# Shaping an antibody against a DUF2007 protein

The target is a DUF2007 domain-containing protein from Bacteroidota: MEKEWKRIYISNKIHLVEIVRAVLADNDIPSVVVDKRDSSYISIGDIEVYVSEENAILAQVLIEQNSL

The starting binder is an antibody Fv: VH: QVQLQESGPGLVKPSETLSLTCTVSGGSISGGLYDWGWIRQPPGKGLEWIGSIFYSGSANYNPSLKSRVTISVDTSKNQFSLKMNSMTAADTAVYYCAREQHIILNIDDGEWAIYFDYWGQGTLVTVSS VL: QSALTQPPSVSGAPGQRVAISCTGSSANIGDNQAVHWYQQLPRTAPKLLIYGVDKRPSGVPDRFSGSQSGTSASLVITGLQPEDEADYFCQSVDSSLNTFVFGTGTKVTVL

Antibody residues carry HC or LC for the heavy or light chain, and residues without a prefix belong to the target. Numbering is sequential along each chain.

The site spans the target's strands, a loop holding Tyr41, Ile42 and Ile44, and a helix bearing Gln60. In the starting design, CDR-H3 forms backbone hydrogen bonds with Trp5 and Arg7, while HC Asp35 makes a salt bridge with Arg7. All structures and changes in binding here come from computation, not measurement.

## 1. What does HC L33M/N60A do?

The modelled interaction gets stronger. In CDR-H1, HC Met33 keeps the leucine's contacts with Ile8 and Gln60 and also reaches Lys6. In CDR-H2, HC Ala60 sits against Ile44, whereas the asparagine met Ile42. Elsewhere, LC Tyr51 gains a hydrogen bond to Glu4. Methionine's flexible reach may help, though neither edit is tested alone. Both carry forward into the best design so far.

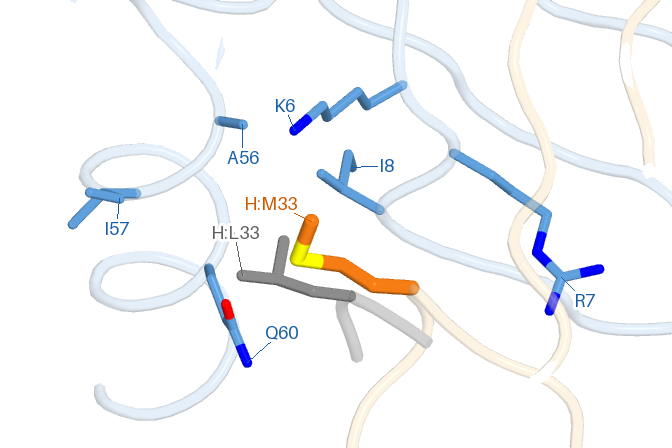
HC L33M near Lys6, Ile8 and Gln60, with the old side chain gray, the new one orange and target residues blue. Throughout, dashed lines are the polar contacts of just the one model drawn; the description keeps to bonds found in a majority of the models.

## 2. What happens with HC I104M/I107V and LC N98F/F100A?

These edits are predicted to destabilize the complex greatly and are dropped. The antibody shifts: HC residue 104 trades its backbone hydrogen bond with Trp5 for one with Val33, and HC residue 107 leaves Trp5 and Val32 for Tyr50. LC Ala100 loses the phenylalanine's contact with Ile42, and LC Phe98 ends up at Pro30, away from the loop. The original side chains may help keep CDR-H3 in register.

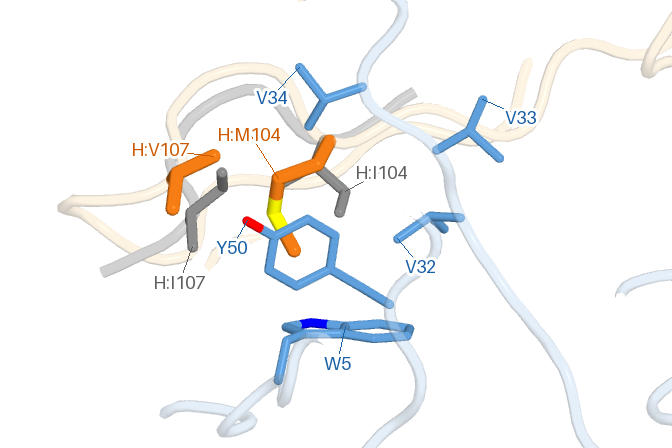
HC I104M/I107V around Trp5, Val32, Val33 and Tyr50, with the old binder laid onto the new pose.

## 3. How does HC W112Y with LC S95V fare?

The modelled interaction is about the same, so neither edit stays. HC Trp112 in CDR-H3 lies against Val34, Lys36, Tyr41 and Tyr50, while tyrosine retains only Val34. New contacts from LC Val95 to Tyr41 and from HC Ser58 to Ile44 may offset the loss.

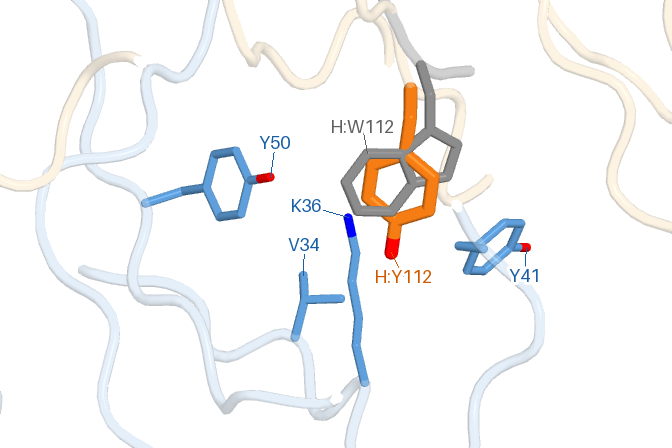
HC W112Y beside Val34, Lys36, Tyr41 and Tyr50.

## 4. What comes of HC M33I/A59T/A60Y/H102E?

The modelled interaction gets weaker, and the design is set aside. HC Glu102 gains salt bridges with Arg7 and Lys36 and a hydrogen bond to Tyr50. However, it loses the histidine's backbone pairing with Arg7 and sits near the like-charged Glu48, costs that may outweigh those gains. HC Ile33 also gives up Lys6, HC Thr59 makes no lasting contact, and HC Tyr60 spreads across Ile42, Ser43 and Ile44.

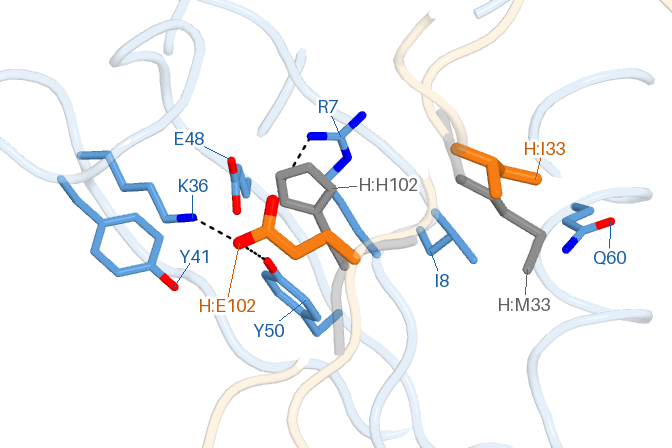
HC H102E/M33I with Arg7, Ile8, Lys36, Glu48, Tyr50 and Gln60.

## 5. What about HC M33F with LC T99A?

Predicted stability holds level, and the edits are left behind. HC Phe33 keeps Ile8 and Gln60 but exchanges Lys6 for Ala56 and Ile57, possibly an even trade of nonpolar surface. LC residue 99 only grazes Ile42 in either form.

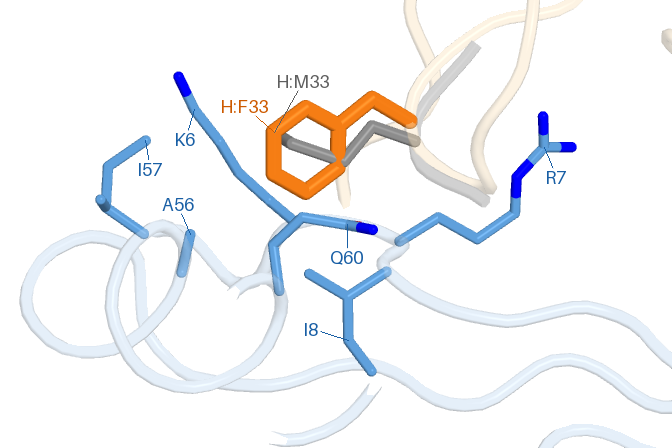
HC M33F among Lys6, Ile8, Ala56, Ile57 and Gln60.

## 6. What follows from HC A59W and LC T99L?

The modelled interaction is essentially unchanged, and neither edit is kept. Despite their added bulk, HC Trp59 and LC Leu99 merely brush Ile44 and Ile42, respectively, as their predecessors do. Hydrophobic surface presumably offers little unless it is buried against the target.

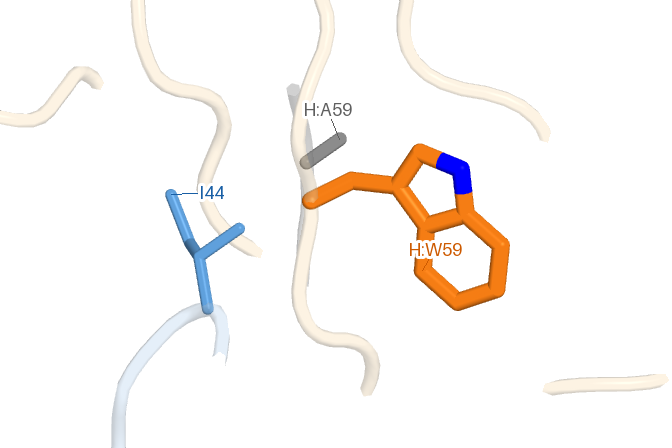
HC A59W near Ile44.

## 7. Where do HC I53V and LC S95E lead?

The complex is predicted to be about as stable as before, so the best design so far stands. HC residue 53 remains at the fringe of Ile44. LC Glu95 rests against Tyr41, where serine only skimmed Ser40, but its charge finds no salt bridge partner.

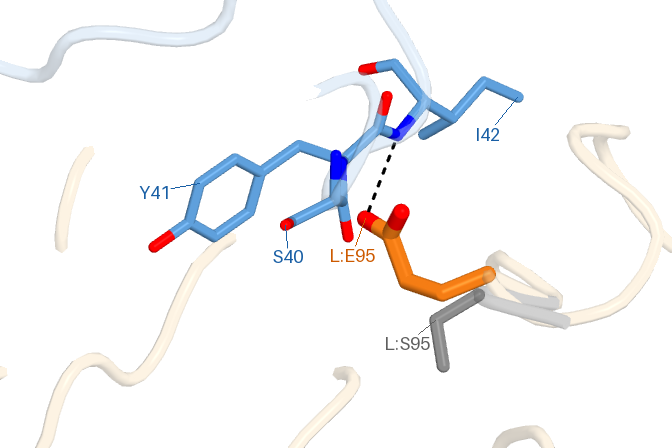
LC S95E alongside Ser40, Tyr41 and Ile42.

## 8. What is the effect of HC D35K/I107L?

The pair is predicted to destabilize the complex severely and is discarded. The antibody can no longer be placed reliably, so its new contacts are unknown. Lysine puts a positive charge where HC Asp35 paired with Arg7, making repulsion a plausible cause. Reshaping HC Ile107 could also disturb the fit with Trp5 and Val32.

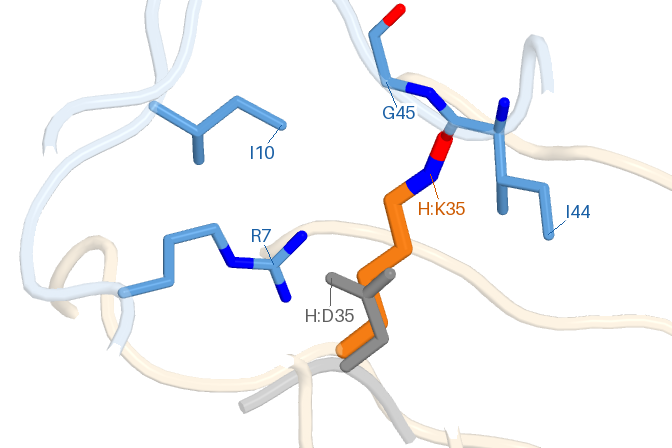
HC D35K with Arg7, Ile10 and Ile44.

## 9. How do HC G32K and LC F100E turn out?

The modelled interaction weakens, and both are dropped. HC Lys32 preserves the glycine's backbone hydrogen bond to Arg7 and adds contacts with Tyr9 and Ile63. LC Glu100 still meets Ile42, but a carboxylate is probably a poorer neighbor for that oily side chain than a phenyl ring.

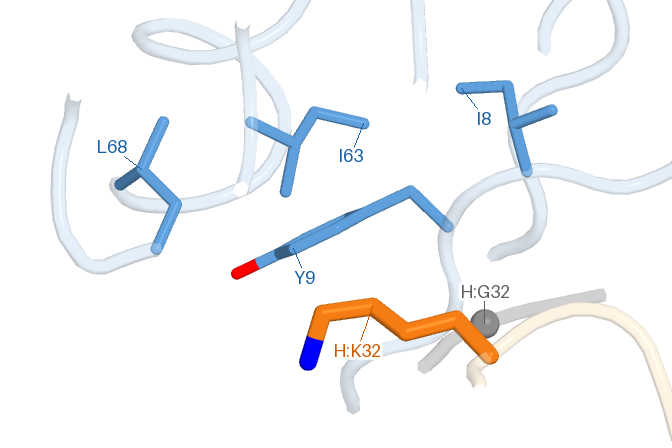
HC G32K near Ile8, Tyr9 and Ile63.

## 10. What does HC G32D/I103Q/I104W with LC K55R bring?

The modelled interaction gets much weaker, so none of these edits stays. Several contacts look attractive: HC Asp32 reaches Ile8 and Tyr9, while Glu4 gains a hydrogen bond from HC Gln103 and a salt bridge from LC Arg55. Yet HC Trp104 meets Val34 in place of Tyr50, and HC His102 loses its backbone pairing with Arg7. The bulky tryptophan may distort how CDR-H3 lies along the strand.

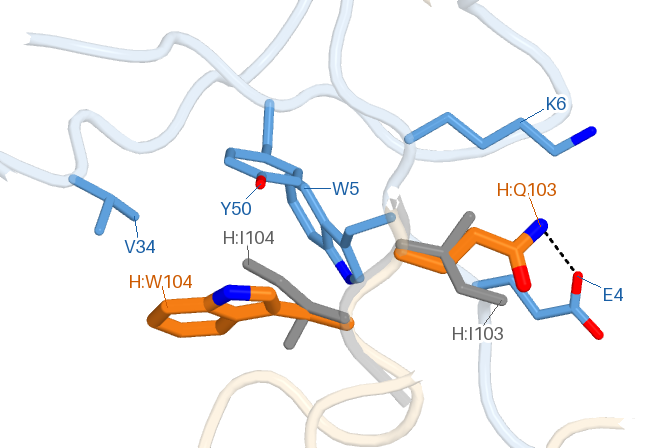
HC I104W/I103Q with Glu4, Trp5, Lys6, Val34 and Tyr50.

## 11. What happens with LC S95Y/F100M?

This pair is predicted to destabilize the complex and is not kept. LC Tyr95 finds no consistent partner, losing even the serine's faint touch on Ser40. LC Met100 remains against Ile42, which suggests that the phenylalanine's flat, rigid shape may matter beyond being nonpolar.

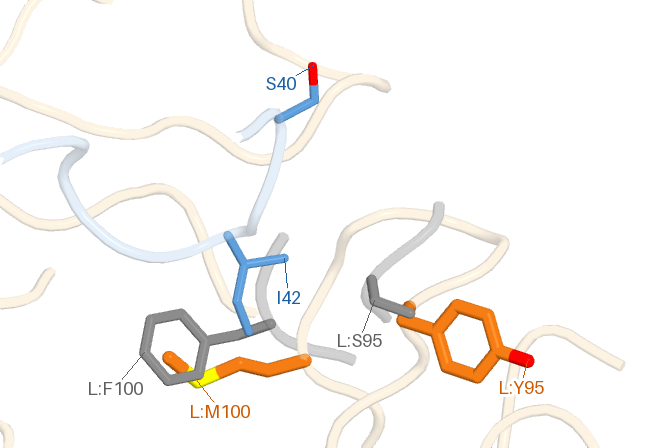
LC S95Y/F100M near Ser40 and Ile42.

## 12. How does HC Q101N/W112F fare?

The edits are predicted to stabilize the complex, giving a new best design so far. HC Asn101 makes a hydrogen bond to Lys6 that the longer glutamine lacked. HC Phe112 keeps Val34, Lys36, Tyr41 and Tyr50, unlike the earlier tyrosine, perhaps because it has no hydroxyl to accommodate. HC Met33 also gains Ala56, and HC Tyr34 gains Lys6. Either edit, or both, could be responsible.

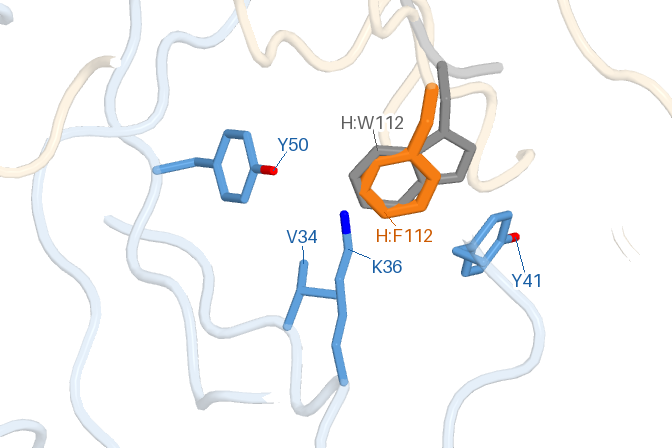
HC W112F among Val34, Lys36, Tyr41 and Tyr50.

## 13. What comes of HC D35L with LC N98G?

The modelled interaction becomes far weaker, and the design is discarded. HC Leu35 cannot form the salt bridge and hardly reaches Arg7. Nearby, HC Gly32 loses its hydrogen bond to Arg7, and HC Met33 moves from Lys6 and Ala56 toward Arg7, Tyr9 and Ile10. LC residue 98 is peripheral before and after, so removing the arginine's polar partner seems the likelier cause.

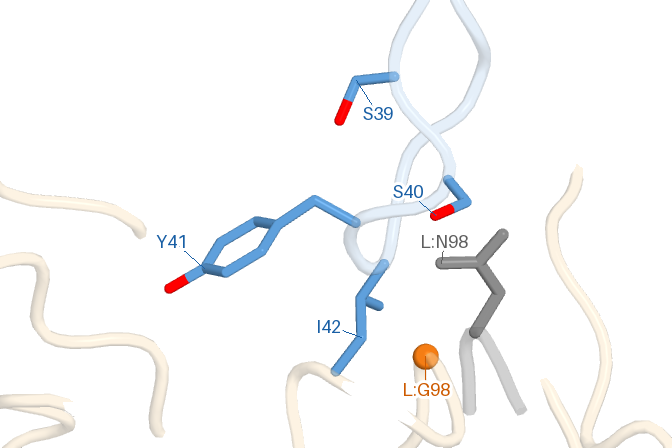
LC N98G beside Ser39, Ser40, Tyr41 and Ile42.

## 14. What about HC G31T/D35N/D108E with LC A34P?

The modelled interaction strengthens, and all four edits carry forward. HC Thr31 adds a hydrogen bond to Gln60 where glycine had no lasting contact. HC Asn35 replaces the salt bridge to Arg7 with a hydrogen bond, suggesting that a neutral polar partner can suffice. HC residue 108 and LC residue 34 stay off the target, so contacts cannot explain any part they play.

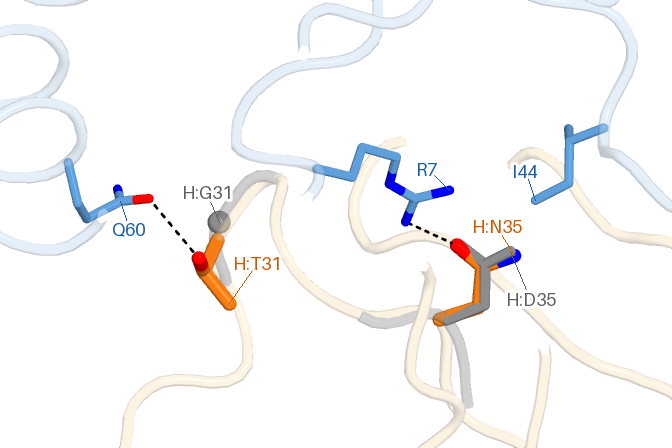
HC D35N/G31T with Arg7, Ile44 and Gln60.

## 15. What does HC I107M/F112G do?

It is predicted to destabilize the complex sharply and is dropped. No dependable binding arrangement emerges, leaving only the old contacts as a guide. Glycine removes the ring that lay among Val34, Lys36, Tyr41 and Tyr50, while methionine replaces the branched side chain against Trp5 and Val32. Both changes may loosen CDR-H3's hold.

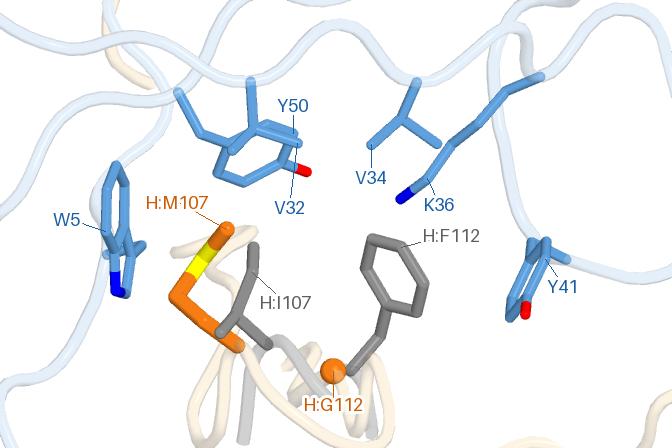
HC I107M/F112G laid onto the earlier design's pose, near Trp5, Val32, Val34, Tyr41 and Tyr50.

## 16. Where do HC A60T/I107G/I114E and LC Y51N lead?

The modelled interaction gets much weaker, and none is kept. HC Gly107 has no side chain to set against Trp5 and Val32, and LC Asn51 loses the framework tyrosine's hydrogen bond to Glu4. HC Glu114 brings charge near Ile42, while HC Thr60 sits clear of the target. CDR-H1 also loses contacts with Lys6, Ala56 and Gln60, so the cost is probably shared.

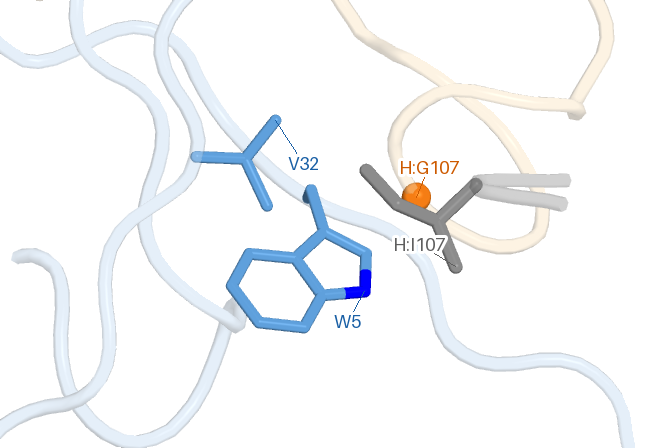
HC I107G next to Trp5 and Val32.

## 17. What follows from HC F54D with LC T99A?

Predicted stability is about the same, and the edits are not adopted. HC Asp54 meets Ile44 in place of Ile10, but neighboring HC Tyr55 takes over, touching Ile10 and hydrogen bonding to its backbone. That may compensate for the missing ring and for lost CDR-H1 hydrogen bonds to Gln60 and Lys6. LC Ala99 again only grazes Ile42.

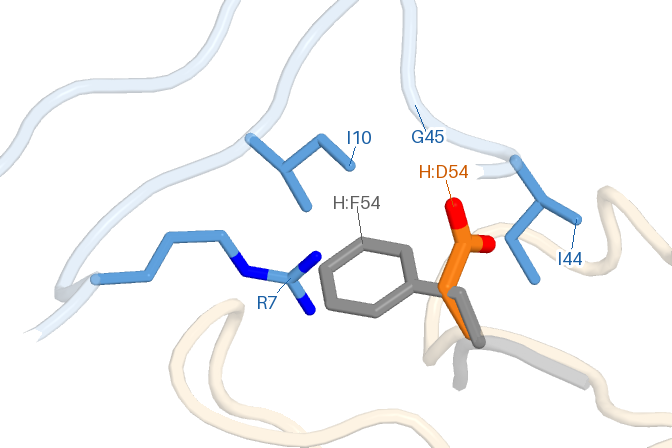
HC F54D with Arg7, Ile10 and Ile44.

## 18. How does LC N32G/T99A turn out?

The modelled interaction holds steady, and neither edit is kept. LC residue 32 in CDR-L1 has no regular contact before or after, and LC residue 99 stays at the edge of Ile42. Neither side chain appears to contribute much.

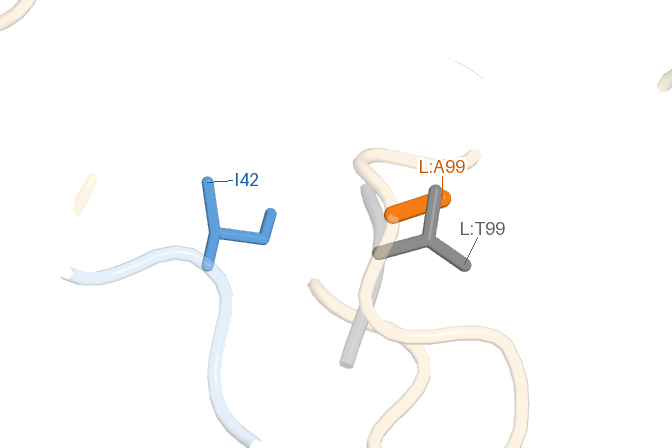
LC T99A near Ile42.

## What this target wants from a binder

Design 14 is the best overall, with a modelled interaction far stronger than the starting antibody's. It carries HC G31T/L33M/D35N/N60A/Q101N/D108E/W112F and LC A34P.

Its sequence is: VH: QVQLQESGPGLVKPSETLSLTCTVSGGSISTGMYNWGWIRQPPGKGLEWIGSIFYSGSAAYNPSLKSRVTISVDTSKNQFSLKMNSMTAADTAVYYCARENHIILNIEDGEFAIYFDYWGQGTLVTVSS VL: QSALTQPPSVSGAPGQRVAISCTGSSANIGDNQPVHWYQQLPRTAPKLLIYGVDKRPSGVPDRFSGSQSGTSASLVITGLQPEDEADYFCQSVDSSLNTFVFGTGTKVTVL

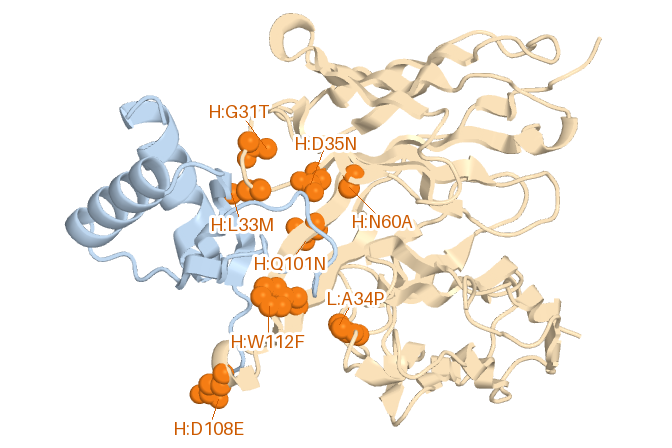
The whole final complex, with the target pale blue, the binder pale orange and side chains that differ from the start as orange spheres.

Because edits always come in groups, preferences at single positions are inferences. The predictions favor a CDR-H3 that pairs with the target's backbone, through HC His102 at Arg7 and HC Ile104 at Trp5. They also favor well-fitted nonpolar side chains: HC Ile107 against Trp5 and Val32, phenylalanine or tryptophan at HC 112 beside Tyr41 and Tyr50, and LC Phe100 against Ile42.

Around that core, the favored design has a hydrophobic HC Met33 between Ile8 and the helix, and short polar partners for the target's polar groups: HC Thr31 for Gln60, HC Asn101 for Lys6, and HC Asn35 for Arg7, where aspartate also serves.

The predictions argue against a positive or nonpolar residue at HC 35, a negative charge near Glu48, loss of the rings at HC 112 or LC 100, and even modest replacements of HC Ile104 or HC Ile107. Peripheral positions such as HC 59 and LC 99 seem to offer little, and new salt bridges do not rescue the designs that lose backbone pairing with Arg7.